# Reading a minibinder's interface with a response regulator

Target: PGRTTLAPAVADRLMQRLRSPHSSLTQRETEVLSLVAEGLSNQGIGRRLHLTEGTVKSHLARIFAKLGVESRTAAVATATDLGLIRR

Starting binder: SLTPLEQDDLDQREYMRIARKLEKAVEAGDADEFAKIALSAPKNHFEILVYRSVAEMLLKGISEEKIVAFLDEVEKDEEAAAIFLEAQ

Predicted complex (target, then binder):
Amino acid sequence: PGRTTLAPAVADRLMQRLRSPHSSLTQRETEVLSLVAEGLSNQGIGRRLHLTEGTVKSHLARIFAKLGVESRTAAVATATDLGLIRR
Amino acid sequence: SLTPLEQDDLDQREYMRIARKLEKAVEAGDADEFAKIALSAPKNHFEILVYRSVAEMLLKGISEEKIVAFLDEVEKDEEAAAIFLEAQ
């Protein structure tokens, strides 16, 4: 197999996206997560916020990474426990 | 059949599994492994499209500066990037 290495600047940017090491939710991420807590699907969220479904999925991926969770139910529960959203 | 919410959850769990593999490749600094994982992943998530674009640039020998510029543009306006990449 090849032995091509990632340049440090590329690796840093990729890791930033994969881990989301700054753990606070952005305003848009908070909006998205609040709509998840209301029971909206990704499509419903996209309609409400005027975003593509792909963008909604991206926001959710970053939310899940920041909260350390793997499901919508866990995301809502964790965010509620941390006081990031209201139920 | 699955409800939309159940399908959304499955899609996110699959993405998270793939993301963990990508993370391991990046931690190892392994561009070939990163590209292999990204290019074999289903194109059903915007983040996958971003990683596939980076993988293609790596395989084509595109400079790190251009790859960083791409990633910085995605970070600057993810919603615009999503529209652009999803149209590809």

The target is a response regulator transcription factor from Actinomycetes, possibly just one domain of it. Our 88-residue minibinder covers a greasy patch around target L6, V10, L14 and L18, plus a more polar surface that includes target K57, S58 and R62.

Every structure and binding outcome here is computed, and nothing has been measured. Each step mutates the best design so far and is compared with it. Residues are the binder's unless labelled as the target's.

## The first helix and its neighbours

Q: Does L5I/E23L make this a better binder?

A: No, it's predicted to be no different. I5 keeps L5's contact with target S41 and adds target G39 and R72. L23 gives up a salt bridge to target R19 while reaching target L18. Gains and losses may cancel, and neither mutation stays.

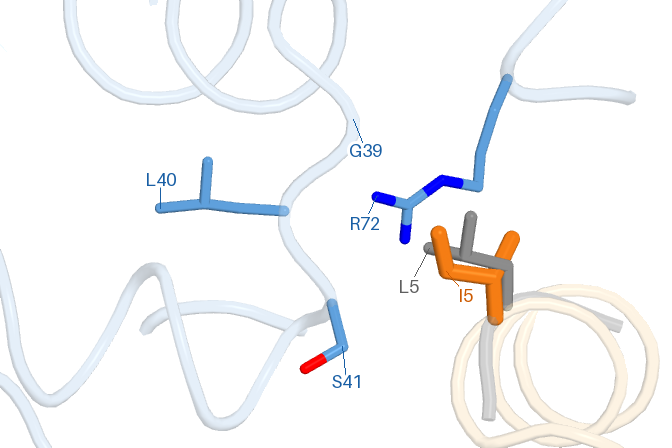
L5I near target G39, S41 and R72, with the old side chain gray, the new one orange and target residues blue. Each close-up shows one of several predicted models, with close polar atoms joined by dashes; the description keeps to bonds found in a majority of the models.

Q: What is the expected affinity change for E23L/L71W?

A: None to speak of. L23 again trades its salt bridge for packing. W71 extends from target R13 and L14 to R17, but V54 and V68 lose hydrophobic contacts. We keep the starting design.

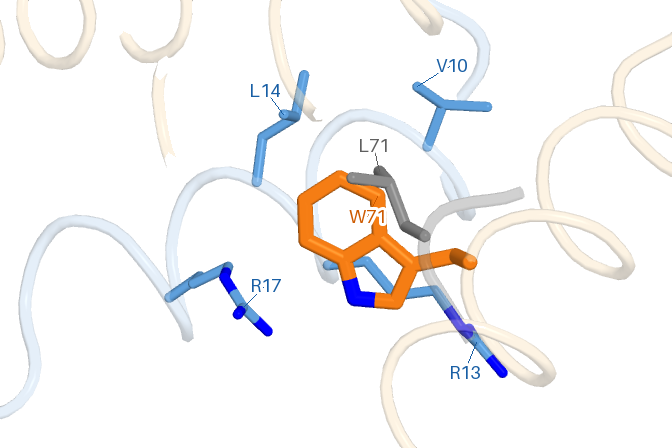
L71W beside target R13, L14 and R17.

Q: In what direction, if any, would E27D/A31K move binding?

A: It stays put in the prediction. The shorter D27 loses the salt bridge to target R19. K31 preserves the backbone hydrogen bond to target T4 and adds one to target R3. Neither is kept.

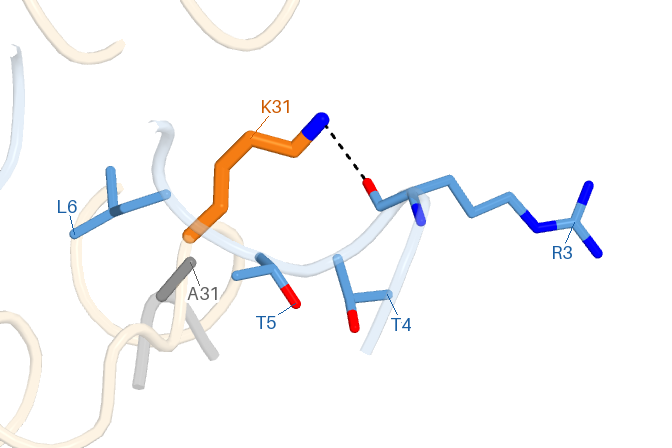
A31K along target R3, T4, T5 and L6.

Q: Does M16F/L71F improve the binder?

A: Yes, the prediction says it does. M16 only grazes the target, whereas F16 rests against target A61 and F64, plausibly filling spare room with its ring. F71 adds contact with target R17. The credit can't be divided, and both go forward.

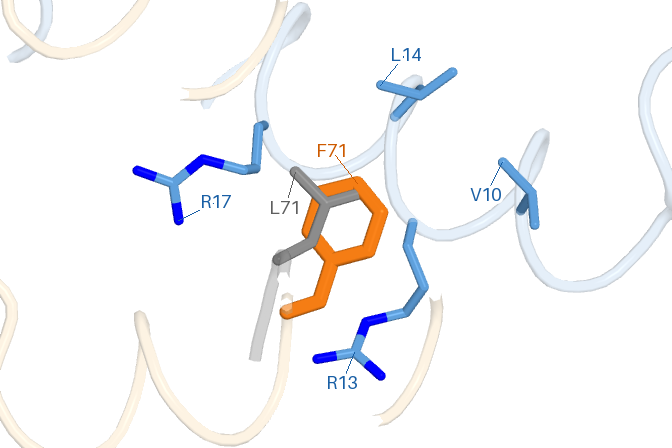
L71F beside target R13, L14 and R17.

## Facing the target's N-terminal stretch

Q: What affinity change should we expect from E64I/V68K?

A: Essentially none. I64 still touches target A7 but loses E64's hydrogen bond to the backbone of target A9, and K68 hardly reaches the target. These contacts seem dispensable here, and the design stays as it is.

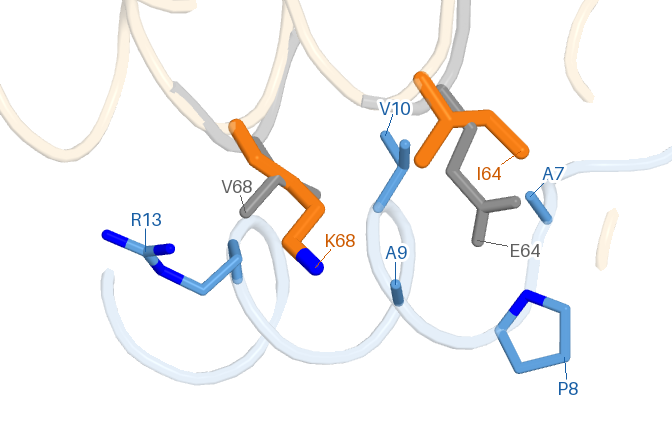
E64I/V68K facing target A7, A9, V10 and R13.

Q: Which way, if any, would V26T move binding?

A: Neither way, as modelled. Threonine has nearly valine's shape and nestles against the same target residues, L6, A11, L14 and M15. The hydroxyl seems tolerated without helping, so V26 remains.

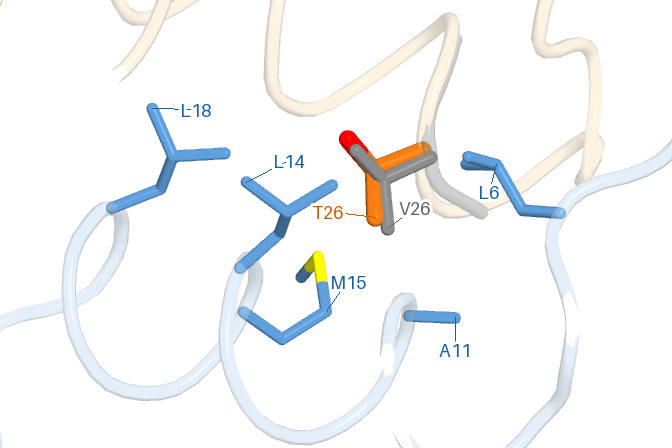
V26T among target L6, A11, L14 and M15.

Q: Does A19M/V74L make a better binder?

A: No, a worse one by prediction. Before and after, position 19 only brushes target L18, and position 74 target R17. Elsewhere, Q12 and H45 lose hydrogen bonds to the backbone of target K57, so the extra bulk may act indirectly. Both are dropped.

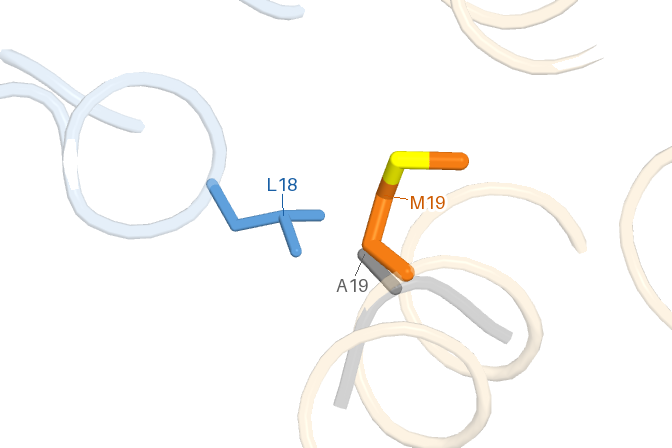
A19M near target L18.

Q: What is the expected affinity change for D32K?

A: Nothing notable. D32 has a salt bridge to target R3 and hydrogen bonds to the nearby backbone, while K32 merely leans on target T4. This end of the target appears to contribute little through D32, which stays.

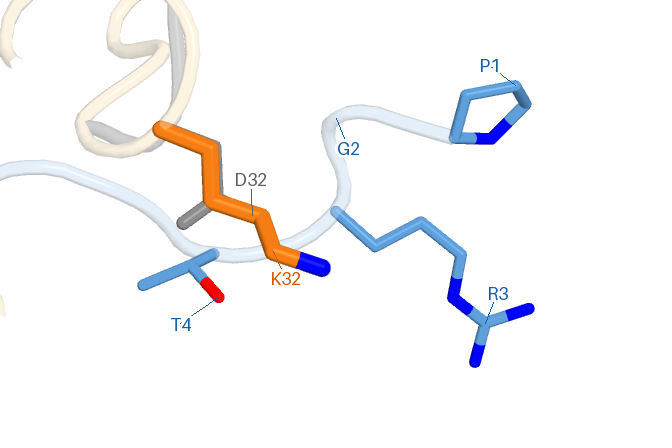
D32K beside target R3 and T4.

## Around target T52 to S58

Q: In what direction, if any, would E86A move binding?

A: Downward, in the model. E86 packs against target T52 and hydrogen-bonds to it, while alanine makes no lasting contact. A carboxylate suits a threonine hydroxyl, which likely explains the loss. E86 stays.

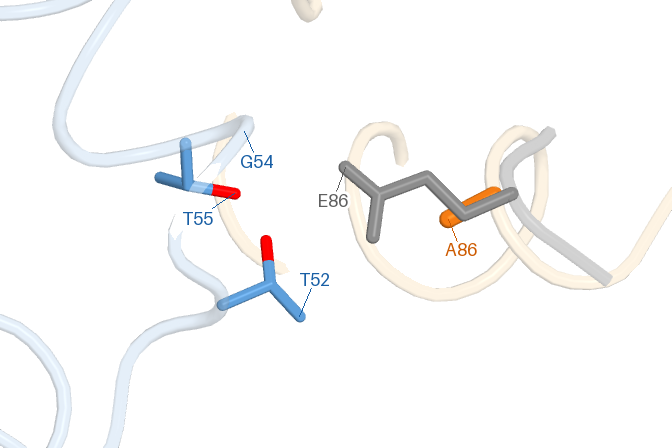
E86A near target T52, G54 and T55.

Q: Does H45N make this a better binder?

A: Yes, a far better one by prediction. H45 touches target K57 and S58 and hydrogen-bonds to the K57 backbone. N45 keeps only the K57 packing, but E47 now settles against target S58 and R62. Perhaps the smaller side chain lets this region seat better. N45 goes forward.

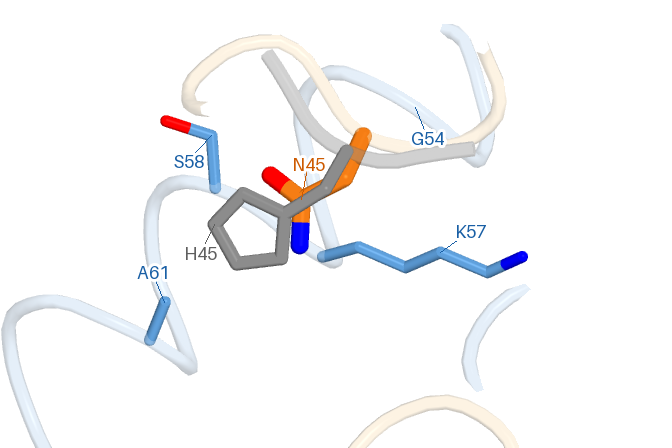
H45N beside target K57 and S58.

Q: What is the expected affinity change for E64L/E86Y?

A: A large decrease. L64 largely lets go of target A7, A9 and V10. Y86 touches target G54 but forfeits hydrogen bonds to target T52 and T55. The earlier steps at these positions make E86Y the likelier cause, though this pair can't prove it. Both are discarded.

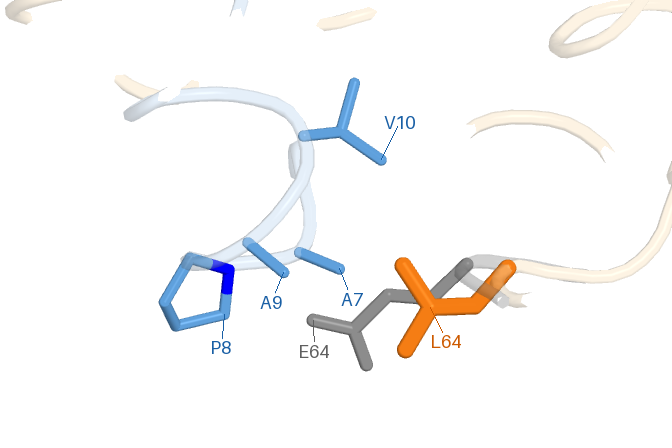
E64L facing target A7, A9 and V10.

Q: Which way, if any, would F46A/F71L move binding?

A: Upward, as computed. A46 sheds the ring that lay on target S58 but keeps its backbone hydrogen bond to target G54, and N45 gains one to the backbone of target S58. Relieved crowding is a plausible reason, although the mutations aren't tested apart. Position 71 returns to leucine and loses contact with target R17. Both go forward.

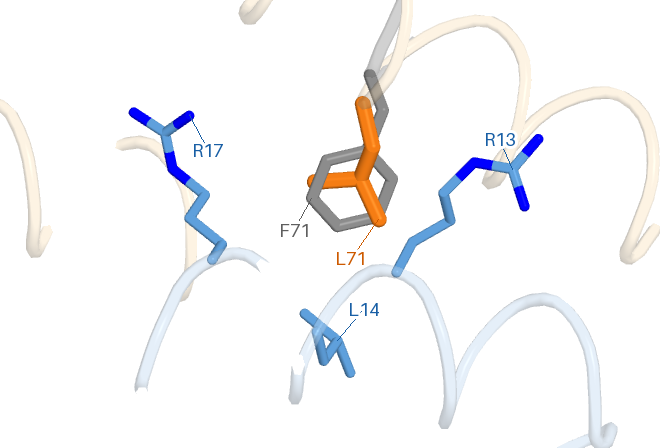
F71L beside target R13, L14 and R17.

## The charged rim and nearby packing

Q: Does D9F improve the binder?

A: No, it's predicted to be far worse. D9 has no persistent target contact at this point. F9 meets target G68, the binder shifts, and D8 loses its hydrogen bonds to target N42. The ring seems to displace more than it adds, so D9 stays.

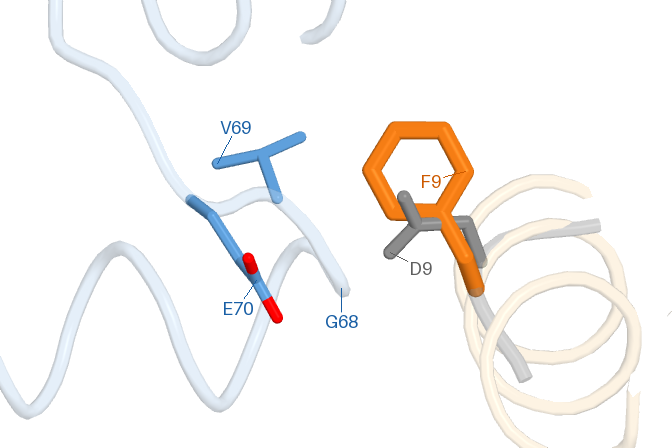
D9F near target G68, V69 and E70, with the old binder laid onto the new pose.

Q: What affinity change should we expect from E47L/E79Y?

A: A large decrease. E47 forms a salt bridge with target R17, and E79 forms one with target R28 while hydrogen-bonding to target H59. The replacements still pack but make none of these bonds, suggesting that charge matters here. Neither is kept.

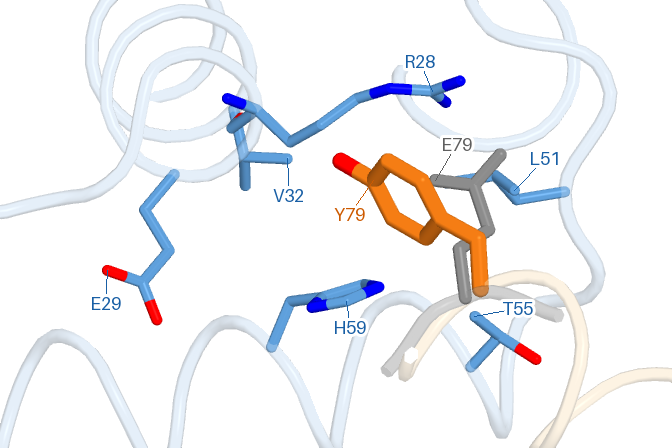
E79Y near target R28, L51 and H59.

Q: In what direction, if any, would E27R/E47D move binding?

A: Downward, by prediction. R27 turns an attraction to target R19 into a pairing of like charges. D47 bridges target R17 and R62 but loses packing on target A61 and R62, and E78 loses its own bridge to that R62. Either mutation could be responsible, and both are dropped.

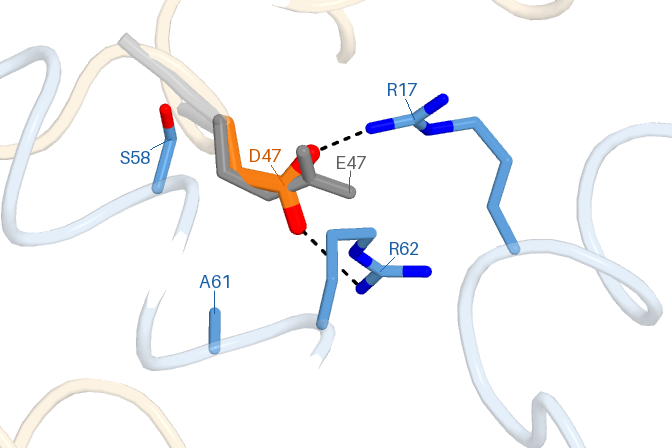
E47D among target R17, S58, A61 and R62.

Q: Does V68F/E79Y make a better binder?

A: No, the modelled binding is weaker. F68 touches the same target residues as valine, A9, V10 and R13, while I67 and L71 lose hydrophobic contacts. Y79 again gives up the salt bridge to target R28. We keep V68 and E79.

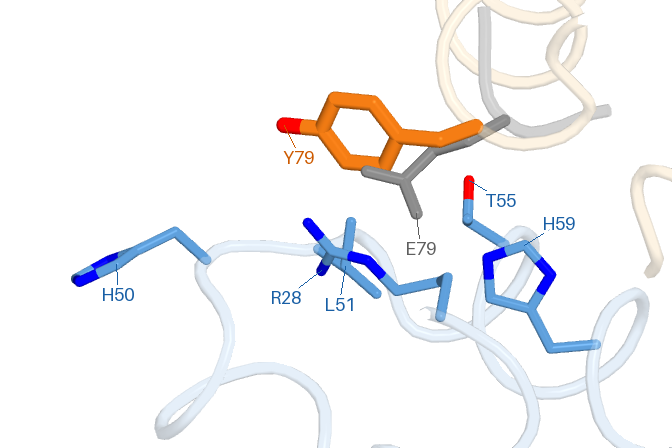
E79Y beside target R28, L51 and H59.

Q: What is the expected affinity change for N45H?

A: A decrease. Histidine lies against target S58 again, but asparagine's hydrogen bond to that residue's backbone disappears, as does E47's contact with target A61. This reversal supports the earlier preference for N45, which stays.

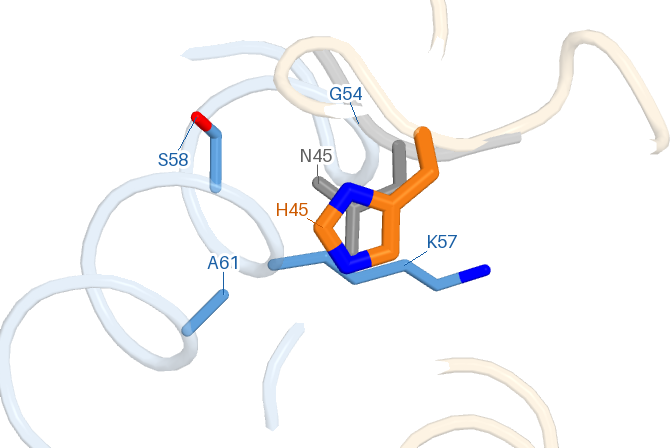
N45H beside target K57, S58 and A61.

Q: Which way, if any, would E47S/V54L move binding?

A: Downward, in the model. S47 hydrogen-bonds to target R17 and S58 but lacks glutamate's salt bridge and packing. L54 touches target L14 just as valine does. The lost glutamate is the more visible explanation, and neither mutation stays.

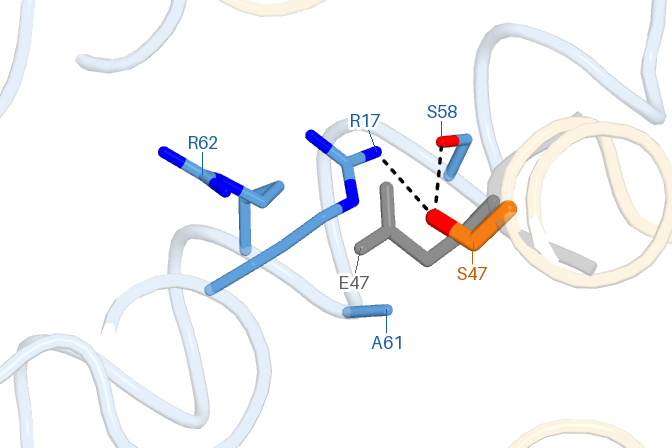
E47S among target R17, S58, A61 and R62.

## What this target wants

The best design overall carries M16F/H45N/F46A and is predicted to bind far better than the start.

Final binder: SLTPLEQDDLDQREYFRIARKLEKAVEAGDADEFAKIALSAPKNNAEILVYRSVAEMLLKGISEEKIVAFLDEVEKDEEAAAIFLEAQ

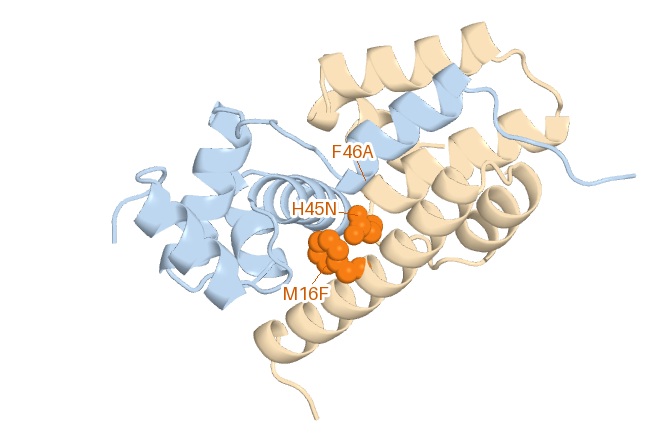
The final complex, with the target pale blue, the binder pale orange and side chains that differ from the start as orange spheres.

The predictions favor compact side chains beside target K57 and S58. Asparagine over histidine at binder position 45 is the clearest result. A46, and F16 against target F64, also belong to improved designs, though each arrives with a second mutation.

They also favor glutamates at 47, 79 and 86, facing target R17, R28 and T52 respectively. Every variant that replaces one fares worse, but only E86 is tested alone. D72, E75 and E78 meet further target arginines and are never varied.

The greasy patch is covered by V26, F34, Y51, V54, L58, I67 and L71. Enlarging side chains there brings no clear predicted gain, and leucine suffices at 71. Positions 5, 23, 31 and 32 appear tolerant.

The models argue against a bulky ring at 9, added bulk at 19 and 74 together, and probably a positive charge at 27 beside target R19. Above all, they discourage trading well-placed charged or hydrogen-bonding groups for packing along the polar face.